The starting design is a 64-residue minibinder modelled against an ATPase domain protein from Desulfocurvibacter africanus.

Target sequence: MEEYFLRTMAAPHQARKLSKTAVFLLRQYLLDEELLHDIDLALCEACFNVVMHAYPDGRLGDVEITVRLEPEGFVELRVADWGRGLDWERVRFENPGASAESGRGLFILRKLADALEYGSAEGKNQVVIRKNIGSSAWKNSA

Starting binder: MYRIRIRITSKEVDGDTIKEYIQEIQFIVSDDDEEKINKFISQLKEEYVVSENDSIEIEMEEID

Predicted complex (target, then binder):
Amino acid sequence: MEEYFLRTMAAPHQARKLSKTAVFLLRQYLLDEELLHDIDLALCEACFNVVMHAYPDGRLGDVEITVRLEPEGFVELRVADWGRGLDWERVRFENPGASAESGRGLFILRKLADALEYGSAEGKNQVVIRKNIGSSAWKNSA
Amino acid sequence: MYRIRIRITSKEVDGDTIKEYIQEIQFIVSDDDEEKINKFISQLKEEYVVSENDSIEIEMEEID
Repeated sequence: MEEYFLRTMAAPHQARKLSKTAVFLLRQYLLDEELLHDIDLALCEACFNVVMHAYPDGRLGDVEITVRLEPEGFVELRVADWGRGLDWERVRFENPGASAESGRGLFILRKLADALEYGSAEGKNQVVIRKNIGSSAWKNSA
Repeated sequence: MYRIRIRITSKEVDGDTIKEYIQEIQFIVSDDDEEKINKFISQLKEEYVVSENDSIEIEMEEID
């Protein structure tokens, strides 16, 4: 099992570079470009939610992507912040006019993930997805 | 075992100002995985995640 921690300031360009680094790392283990594209989109949306919502009023803070992978088994992706916790129901209510877009990030993650969890504990907020990946989709890099 | 910390310092233009940002990557390796670290860094440079104005610092810390 391999585990990587990627962290930067929660700013638009920096968060995008972080998500691209995570996808680049996954590309070293995975053959499936369509899956990598879906992961790229999902991580981008999750990181964007942190940038836009975790640190209000000009507050500075970080975003972290954790990549865990078991070759020929699964990938687990975590996107974390240390800002205010998101009340998913409040977020929906605060954007009543944003049709499907208000839930776009979570929808994309849900479509990708075999398991999805999100919540807050001890000042850390995170969304966690796991994707089971058949052995044939893994690079033989050992 | 060693904890590897890679710090990438980048510069962004903000109007007339240049701001510096830090991206940090951490993972754990055994003593024999120096090749993995060098390959990871080389590929980061090839994929343009690291620009020519960025600097990269690598730290190793024994954790056993």

The binder's second strand pairs with the target's strand from Phe5 to Thr8. Its helix rests on target Phe24 and Leu25, while its first strand and a loop reach target His13, Gln14 and Lys17. All structures and binding outcomes here are computed predictions, with no measurements behind them. Each mutant is built on and compared with the reference, the best design so far.

## Mutant 1

Binder Phe27, on the pairing strand, packs against target Tyr4, and Gln43, on the helix, against target Phe24. What do F27L and Q43A do?

Result: The pair is expected to hurt. Leu27 touches target Tyr4 and Leu6, and Ala43 still meets Phe24, but hydrogen bonds to target Gln14 and Leu18 disappear. The smaller side chains may seat the binder less well.

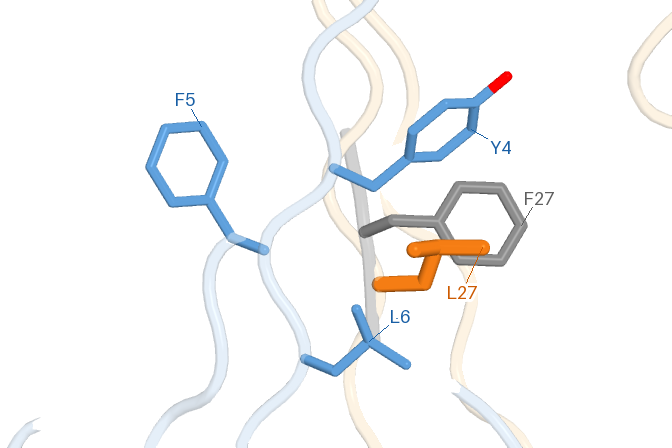
F27L near target Tyr4 and Leu6, with the old binder laid onto the new pose, the old side chain gray, the new one orange and target residues blue. Here and below, any dashes link polar atoms that lie close in one sampled model; the discussion ignores those that don't recur across predictions.

## Mutant 2

Binder Glu24 and Gln26 pair through their backbones with target Arg7 and Phe5. How do E24R and Q26E fare?

Result: They are predicted to weaken binding. Both backbone links survive, while hydrogen bonds to target Gln14 and Leu18 go. Placing arginine beside target Arg7 may be unfavorable, though neither edit is tested alone.

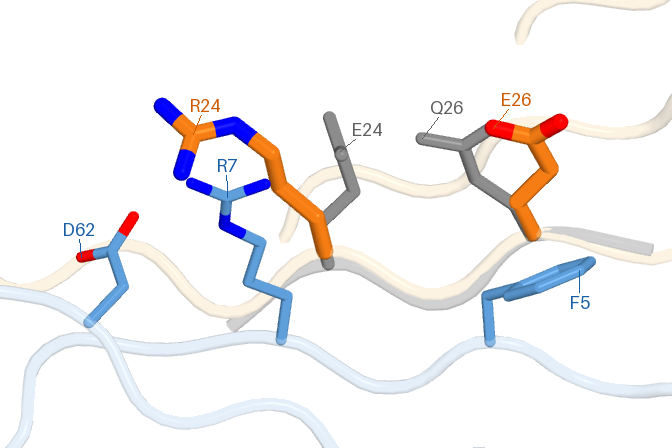
E24R and Q26E with target Phe5, Arg7 and Asp62.

## Mutant 3

Binder Glu24 pairs with target Arg7, and Phe27 lies against target Tyr4. What follows from E24M and F27I?

Result: This combination is predicted to be damaging. The binder shifts, and both new residues only graze their partners. Losing the backbone link to target Arg7 suggests loosened strand pairing.

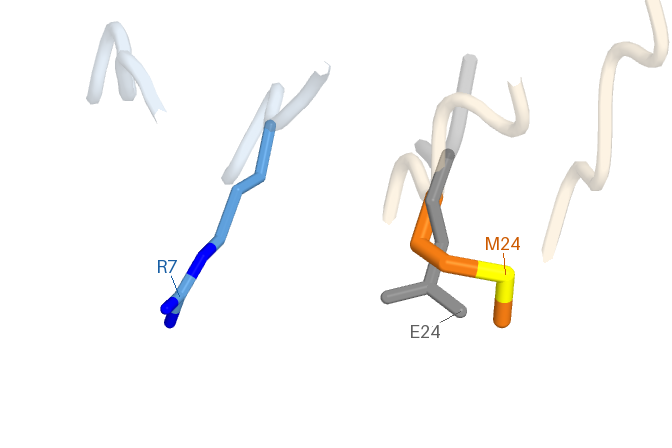
E24M beside target Arg7.

## Mutant 4

Binder Ile25, mid-strand, touches target Leu6 and Thr21, while helix residue Phe40 covers target Phe24 and Leu25. What about I25V with F40L?

Result: The edits are expected to hurt. Leu40 keeps both partners, but Val25 no longer reaches target Thr21, and bonds to target Gln14 are lost. Two smaller side chains probably leave the hydrophobic center underfilled.

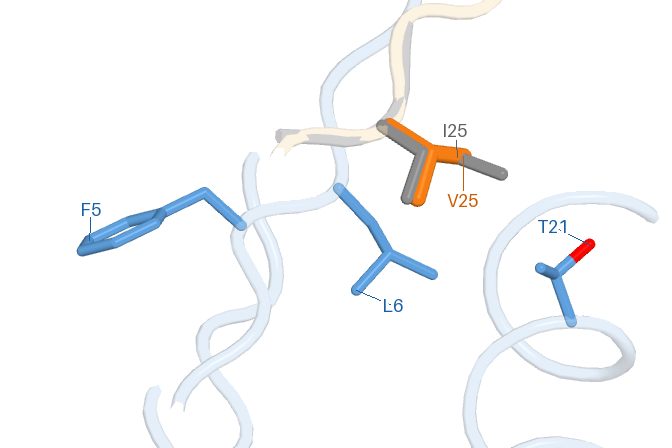
I25V with target Phe5, Leu6 and Thr21.

## Mutant 5

On the pairing strand, binder Tyr21 rests on target Met9 and Gln14, and Ile25 on target Leu6 and Thr21. What happens with Y21N and I25D?

Result: Predicted binding weakens sharply, and the binder can no longer be placed reliably. Burying a charge against target Leu6 would be costly, and removing the tyrosine ring may add to the loss.

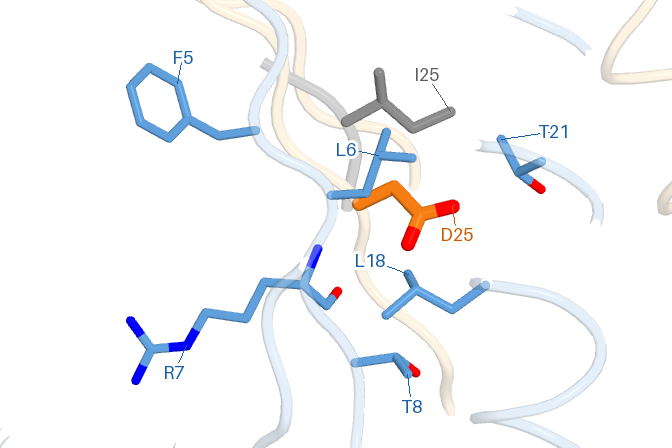
I25D with target residues including Leu6, Leu18 and Thr21.

## Mutant 6

Binder Ile28, late in the pairing strand, only brushes target Glu3, and Gln43 contacts target Phe24. Do I28Y and Q43L change the picture?

Result: They are predicted to be tolerated, with little net change. Tyr28 gains packing on target Phe5 and Leu43 stays on Phe24, while binder Ser10 loses its bond to target Gln14. The reference stays.

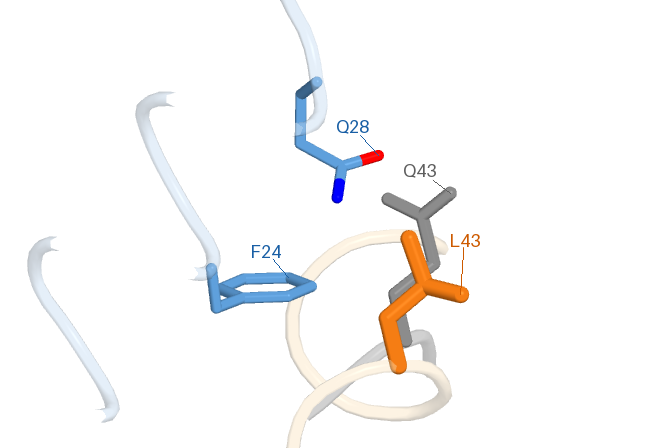
Q43L near target Phe24 and Gln28.

## Mutant 7

Binder Ile22 makes a backbone hydrogen bond to target Thr8. Its neighbor Gln23 packs on target Leu18 and hydrogen-bonds to that residue's backbone and to Thr21. What comes of I22V and Q23L?

Result: The pair is predicted to strengthen binding and becomes the reference. Val22 keeps the backbone bond, and Leu23 nestles against target Thr8, Lys17 and Leu18. This space between the target's strand and helix may prefer nonpolar filling to an amide, although Val22 could contribute too.

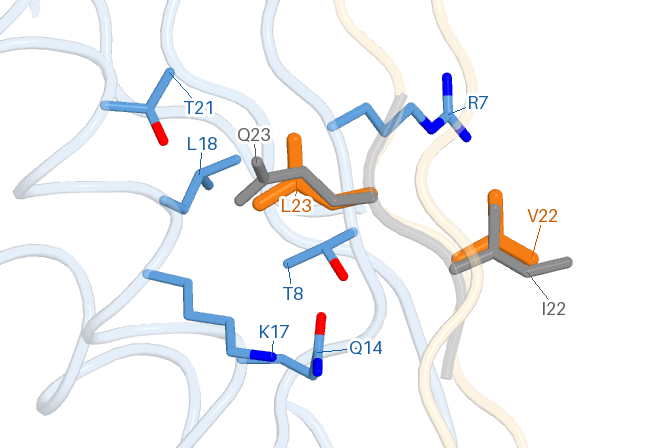
Q23L and I22V with target residues including Thr8, Lys17 and Leu18.

## Mutant 8

Binder Gln26 pairs with target Phe5, and loop residue Val49 skims target Lys17 and Thr21. How does the design respond to Q26W and V49D?

Result: Binding is predicted to weaken. Trp26 keeps the pairing and adds packing on target Phe5, but Asp49 finds no lasting partner. A carboxylate may suit this spot beside the target helix poorly.

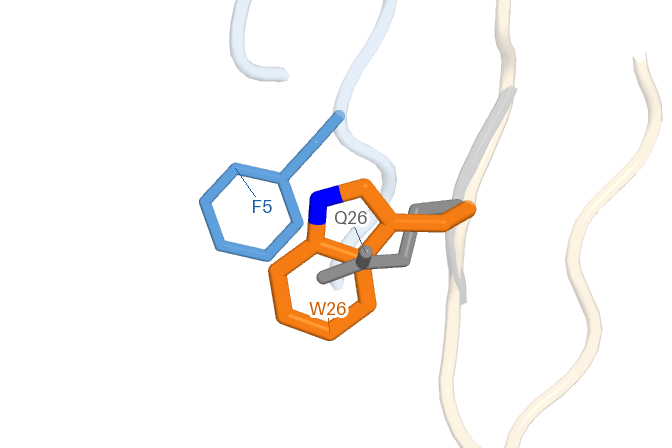
Q26W beside target Phe5.

## Mutant 9

With binder Glu24 paired to target Arg7 and Phe27 against target Tyr4, what is the effect of E24T and F27Q?

Result: Together they are expected to hurt. Thr24 preserves the pairing, and Gln27 stays against target Tyr4, hydrogen-bonding to it and to Glu2. These polar bonds may be a poor substitute for an aromatic ring.

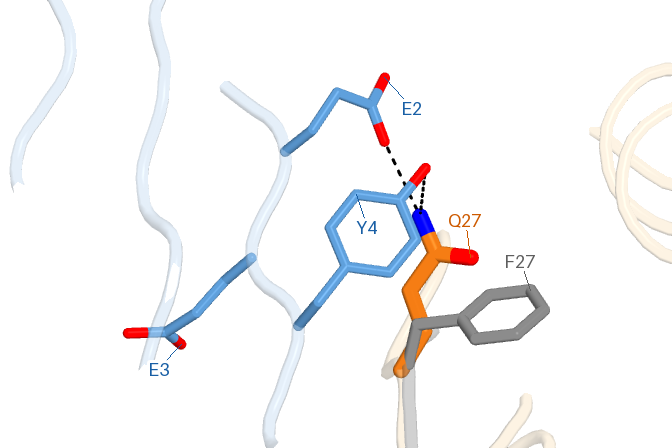
F27Q with target Glu2, Glu3 and Tyr4.

## Mutant 10

Binder Glu47, on the helix, lies against target Phe24, while Val49 has only glancing contact with target Lys17 and Thr21. Where do E47A and V49I lead?

Result: They are predicted to be advantageous, and both carry forward. Ala47 still touches target Phe24, and Ile49 packs on Thr21 and Phe24, though binder Leu23 loses some packing. Removing a charge beside the ring and extending a nonpolar side chain toward it plausibly improve the fit.

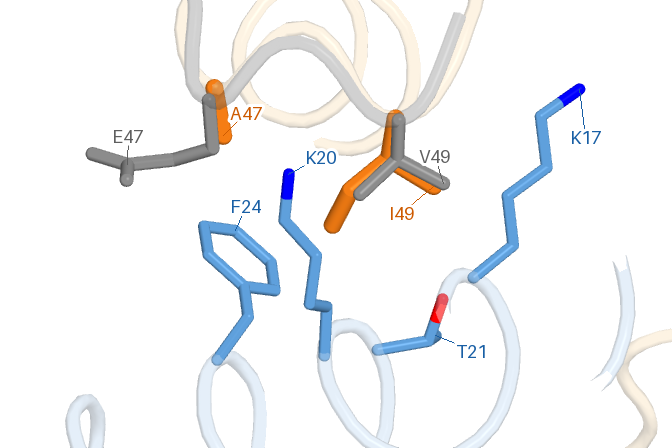
V49I and E47A with target Lys17, Lys20, Thr21 and Phe24.

## Mutant 11

Binder Ile18, early in the second strand, has no regular target contact, and Phe27 meets target Tyr4. What do I18V and F27Y bring?

Result: Predicted binding is about the same, so neither is kept. Val18 stays clear of the target, and Tyr27 packs on Tyr4. Retaining the ring appears to preserve this contact's role.

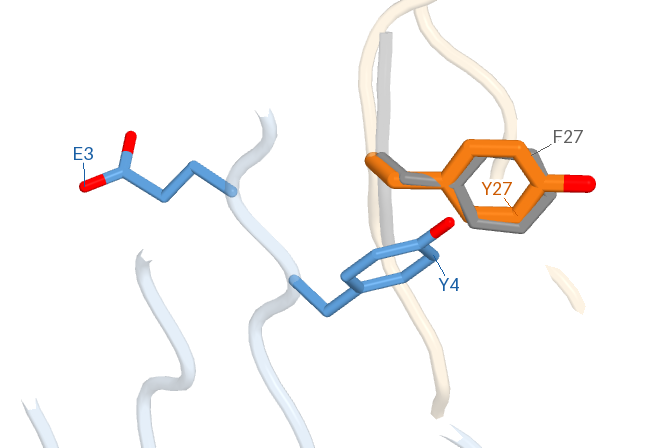
F27Y near target Glu3 and Tyr4.

## Mutant 12

Binder Phe27 contacts target Tyr4, and Ile49 contacts target Thr21 and Phe24. What if the edits are F27R and I49V?

Result: The mutant is predicted to be very damaging. Arg27 forms a salt bridge with target Glu2 and both touches and hydrogen-bonds to Tyr4. However, binder Val49 and Phe40 lose target Phe24, and the polar gains apparently cannot repay that packing.

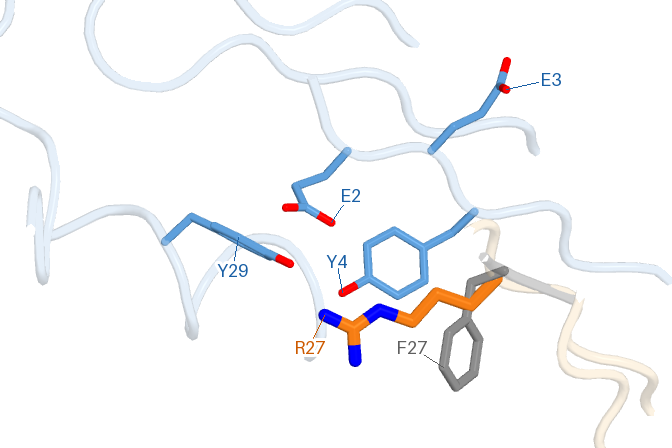
F27R with target Glu2, Glu3, Tyr4 and Tyr29.

## Mutant 13

Binder Phe40 sits on target Phe24 and Leu25, while loop residue Asp54 now only grazes target Lys17. How do F40N and D54E turn out?

Result: They are expected to hurt. Glu54 makes a salt bridge with target Lys17, but Asn40 leaves both partners and binder Ile49 loses its packing. A small polar residue probably cannot cover this hydrophobic patch.

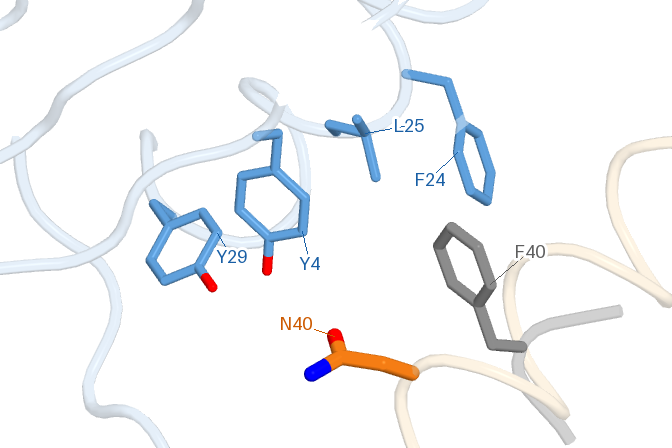
F40N with target Tyr4, Phe24, Leu25 and Tyr29.

## Mutant 14

Binder Tyr21 lies on target Met9 and Gln14, and Ile25 on target Leu6. What is the outcome of Y21V and I25F?

Result: A large loss of binding is predicted. Val21 keeps both partners and Phe25 touches target Leu6 and Thr21, yet binder Phe40 comes off target Phe24. The new ring may crowd the center, or valine may cover too little surface.

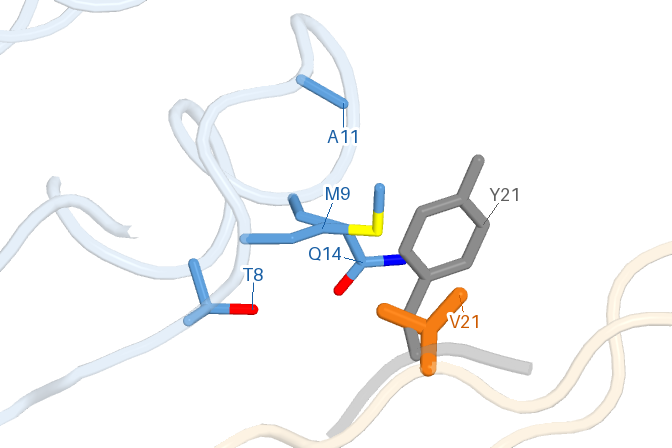
Y21V with target Thr8, Met9, Ala11 and Gln14.

## Mutant 15

On the binder's first strand, Ser10 now hydrogen-bonds to target Lys17. Glu12 bonds to target His13 and Gln14 and packs on His13. What do S10Q and E12Q do there?

Result: They are expected to hurt badly. Gln10 keeps the bond to target Lys17, but Gln12 disengages, and binder Leu44 and Ile49 slip off target Phe24. The acid at position 12 may help position the whole binder, though the longer residue at 10 could also interfere.

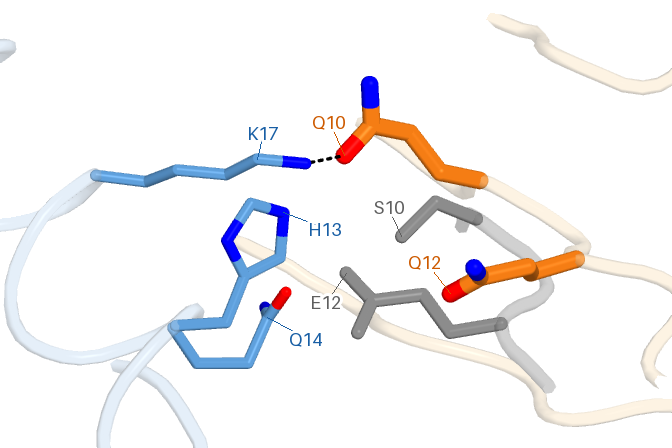
S10Q and E12Q with target His13, Gln14 and Lys17.

## Mutant 16

Binder Glu24 pairs with target Arg7, and loop residue Ser51 has no consistent partner. How do E24T and S51E compare with the reference?

Result: The pair is expected to help and forms the new reference. Thr24 keeps the pairing. Glu51 hydrogen-bonds to target His13, replacing binder Glu12's bond, and packs on Lys17, which regains a salt bridge with binder Asp54. An extra acid likely suits this basic patch, but threonine's share is unresolved.

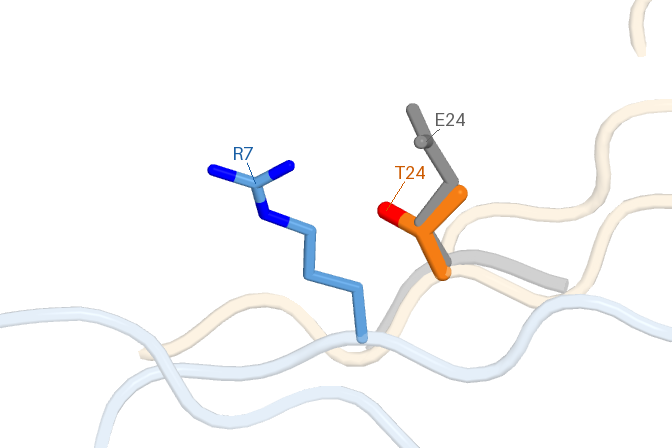
E24T beside target Arg7.

## Mutant 17

Binder Phe27 packs against target Tyr4, and Asp54 forms a salt bridge with target Lys17. What results from F27Q with D54E?

Result: The edits are predicted to weaken binding greatly. Glu54 retains the bridge, and Gln27 touches target Tyr4 and bonds to Glu2, but binder Phe40 trades target Phe24 for Tyr4. Losing the ring at 27 may let the binder's helix drift.

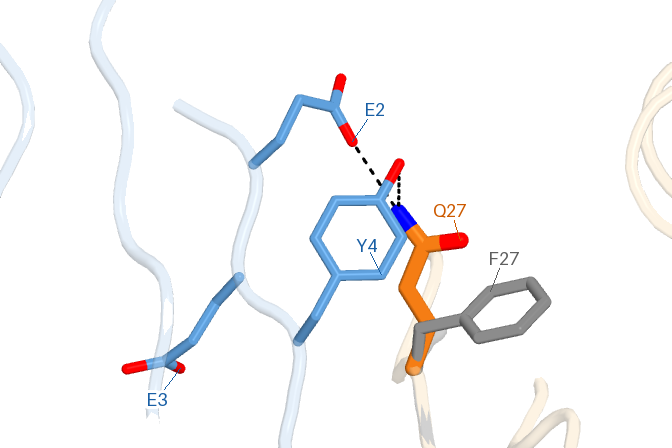
F27Q with target Glu2, Glu3 and Tyr4.

## Mutant 18

Binder Gln43 touches target Phe24, while Ile56, on the third strand, has no stable target contact. What about Q43K and I56V?

Result: The pair is predicted to be tolerated without a clear gain, and is not kept. Lys43 still rests on target Phe24, presumably through its hydrocarbon stem, and Val56 stays out of contact.

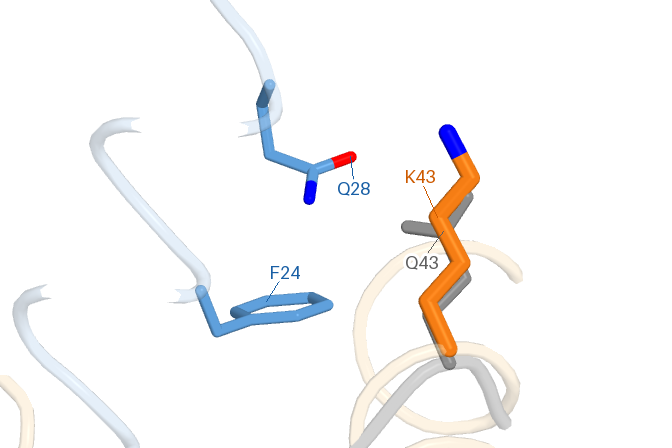
Q43K near target Phe24 and Gln28.

## What the target wants

The best design overall is mutant 16, carrying I22V, Q23L, E24T, E47A, V49I and S51E. It has a confidently modelled interface and is predicted to bind far better than the start.

Final binder: MYRIRIRITSKEVDGDTIKEYVLTIQFIVSDDDEEKINKFISQLKEAYIVEENDSIEIEMEEID

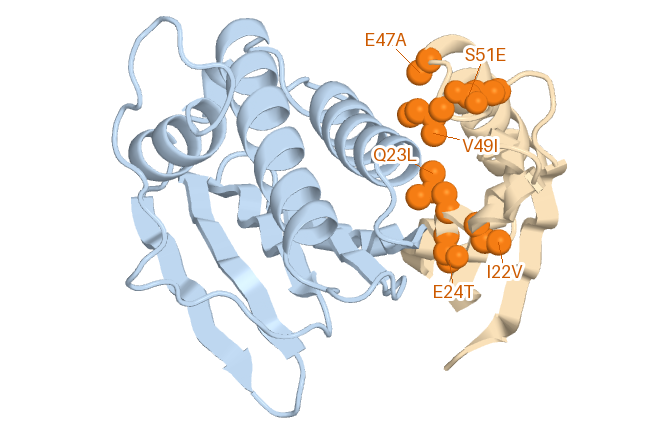
The final complex, with the target pale blue, the binder pale orange and side chains that differ from the start as orange spheres.

Because the edits come in pairs, preferences at single positions are inferences. The predictions favor intact backbone pairing from binder positions 22, 24 and 26 to target Thr8, Arg7 and Phe5. Along that strand, they favor tyrosine at 21, leucine at 23, isoleucine at 25 and phenylalanine or tyrosine at 27. Every mutant with a nonaromatic residue at 27, or with a smaller, bulkier or charged one at 25, fares worse.

Around target Phe24, the predictions favor a nonpolar cluster of binder Phe40, Leu44, Ala47 and Ile49, with position 43 accepting glutamine, leucine or lysine. Near target His13, Gln14 and Lys17, they favor binder Ser10 and the acids Glu12, Glu51 and Asp54. They argue against neutralizing Glu12, shrinking positions 40 or 49, or trading hydrophobic packing for polar bonds at the edge of the interface.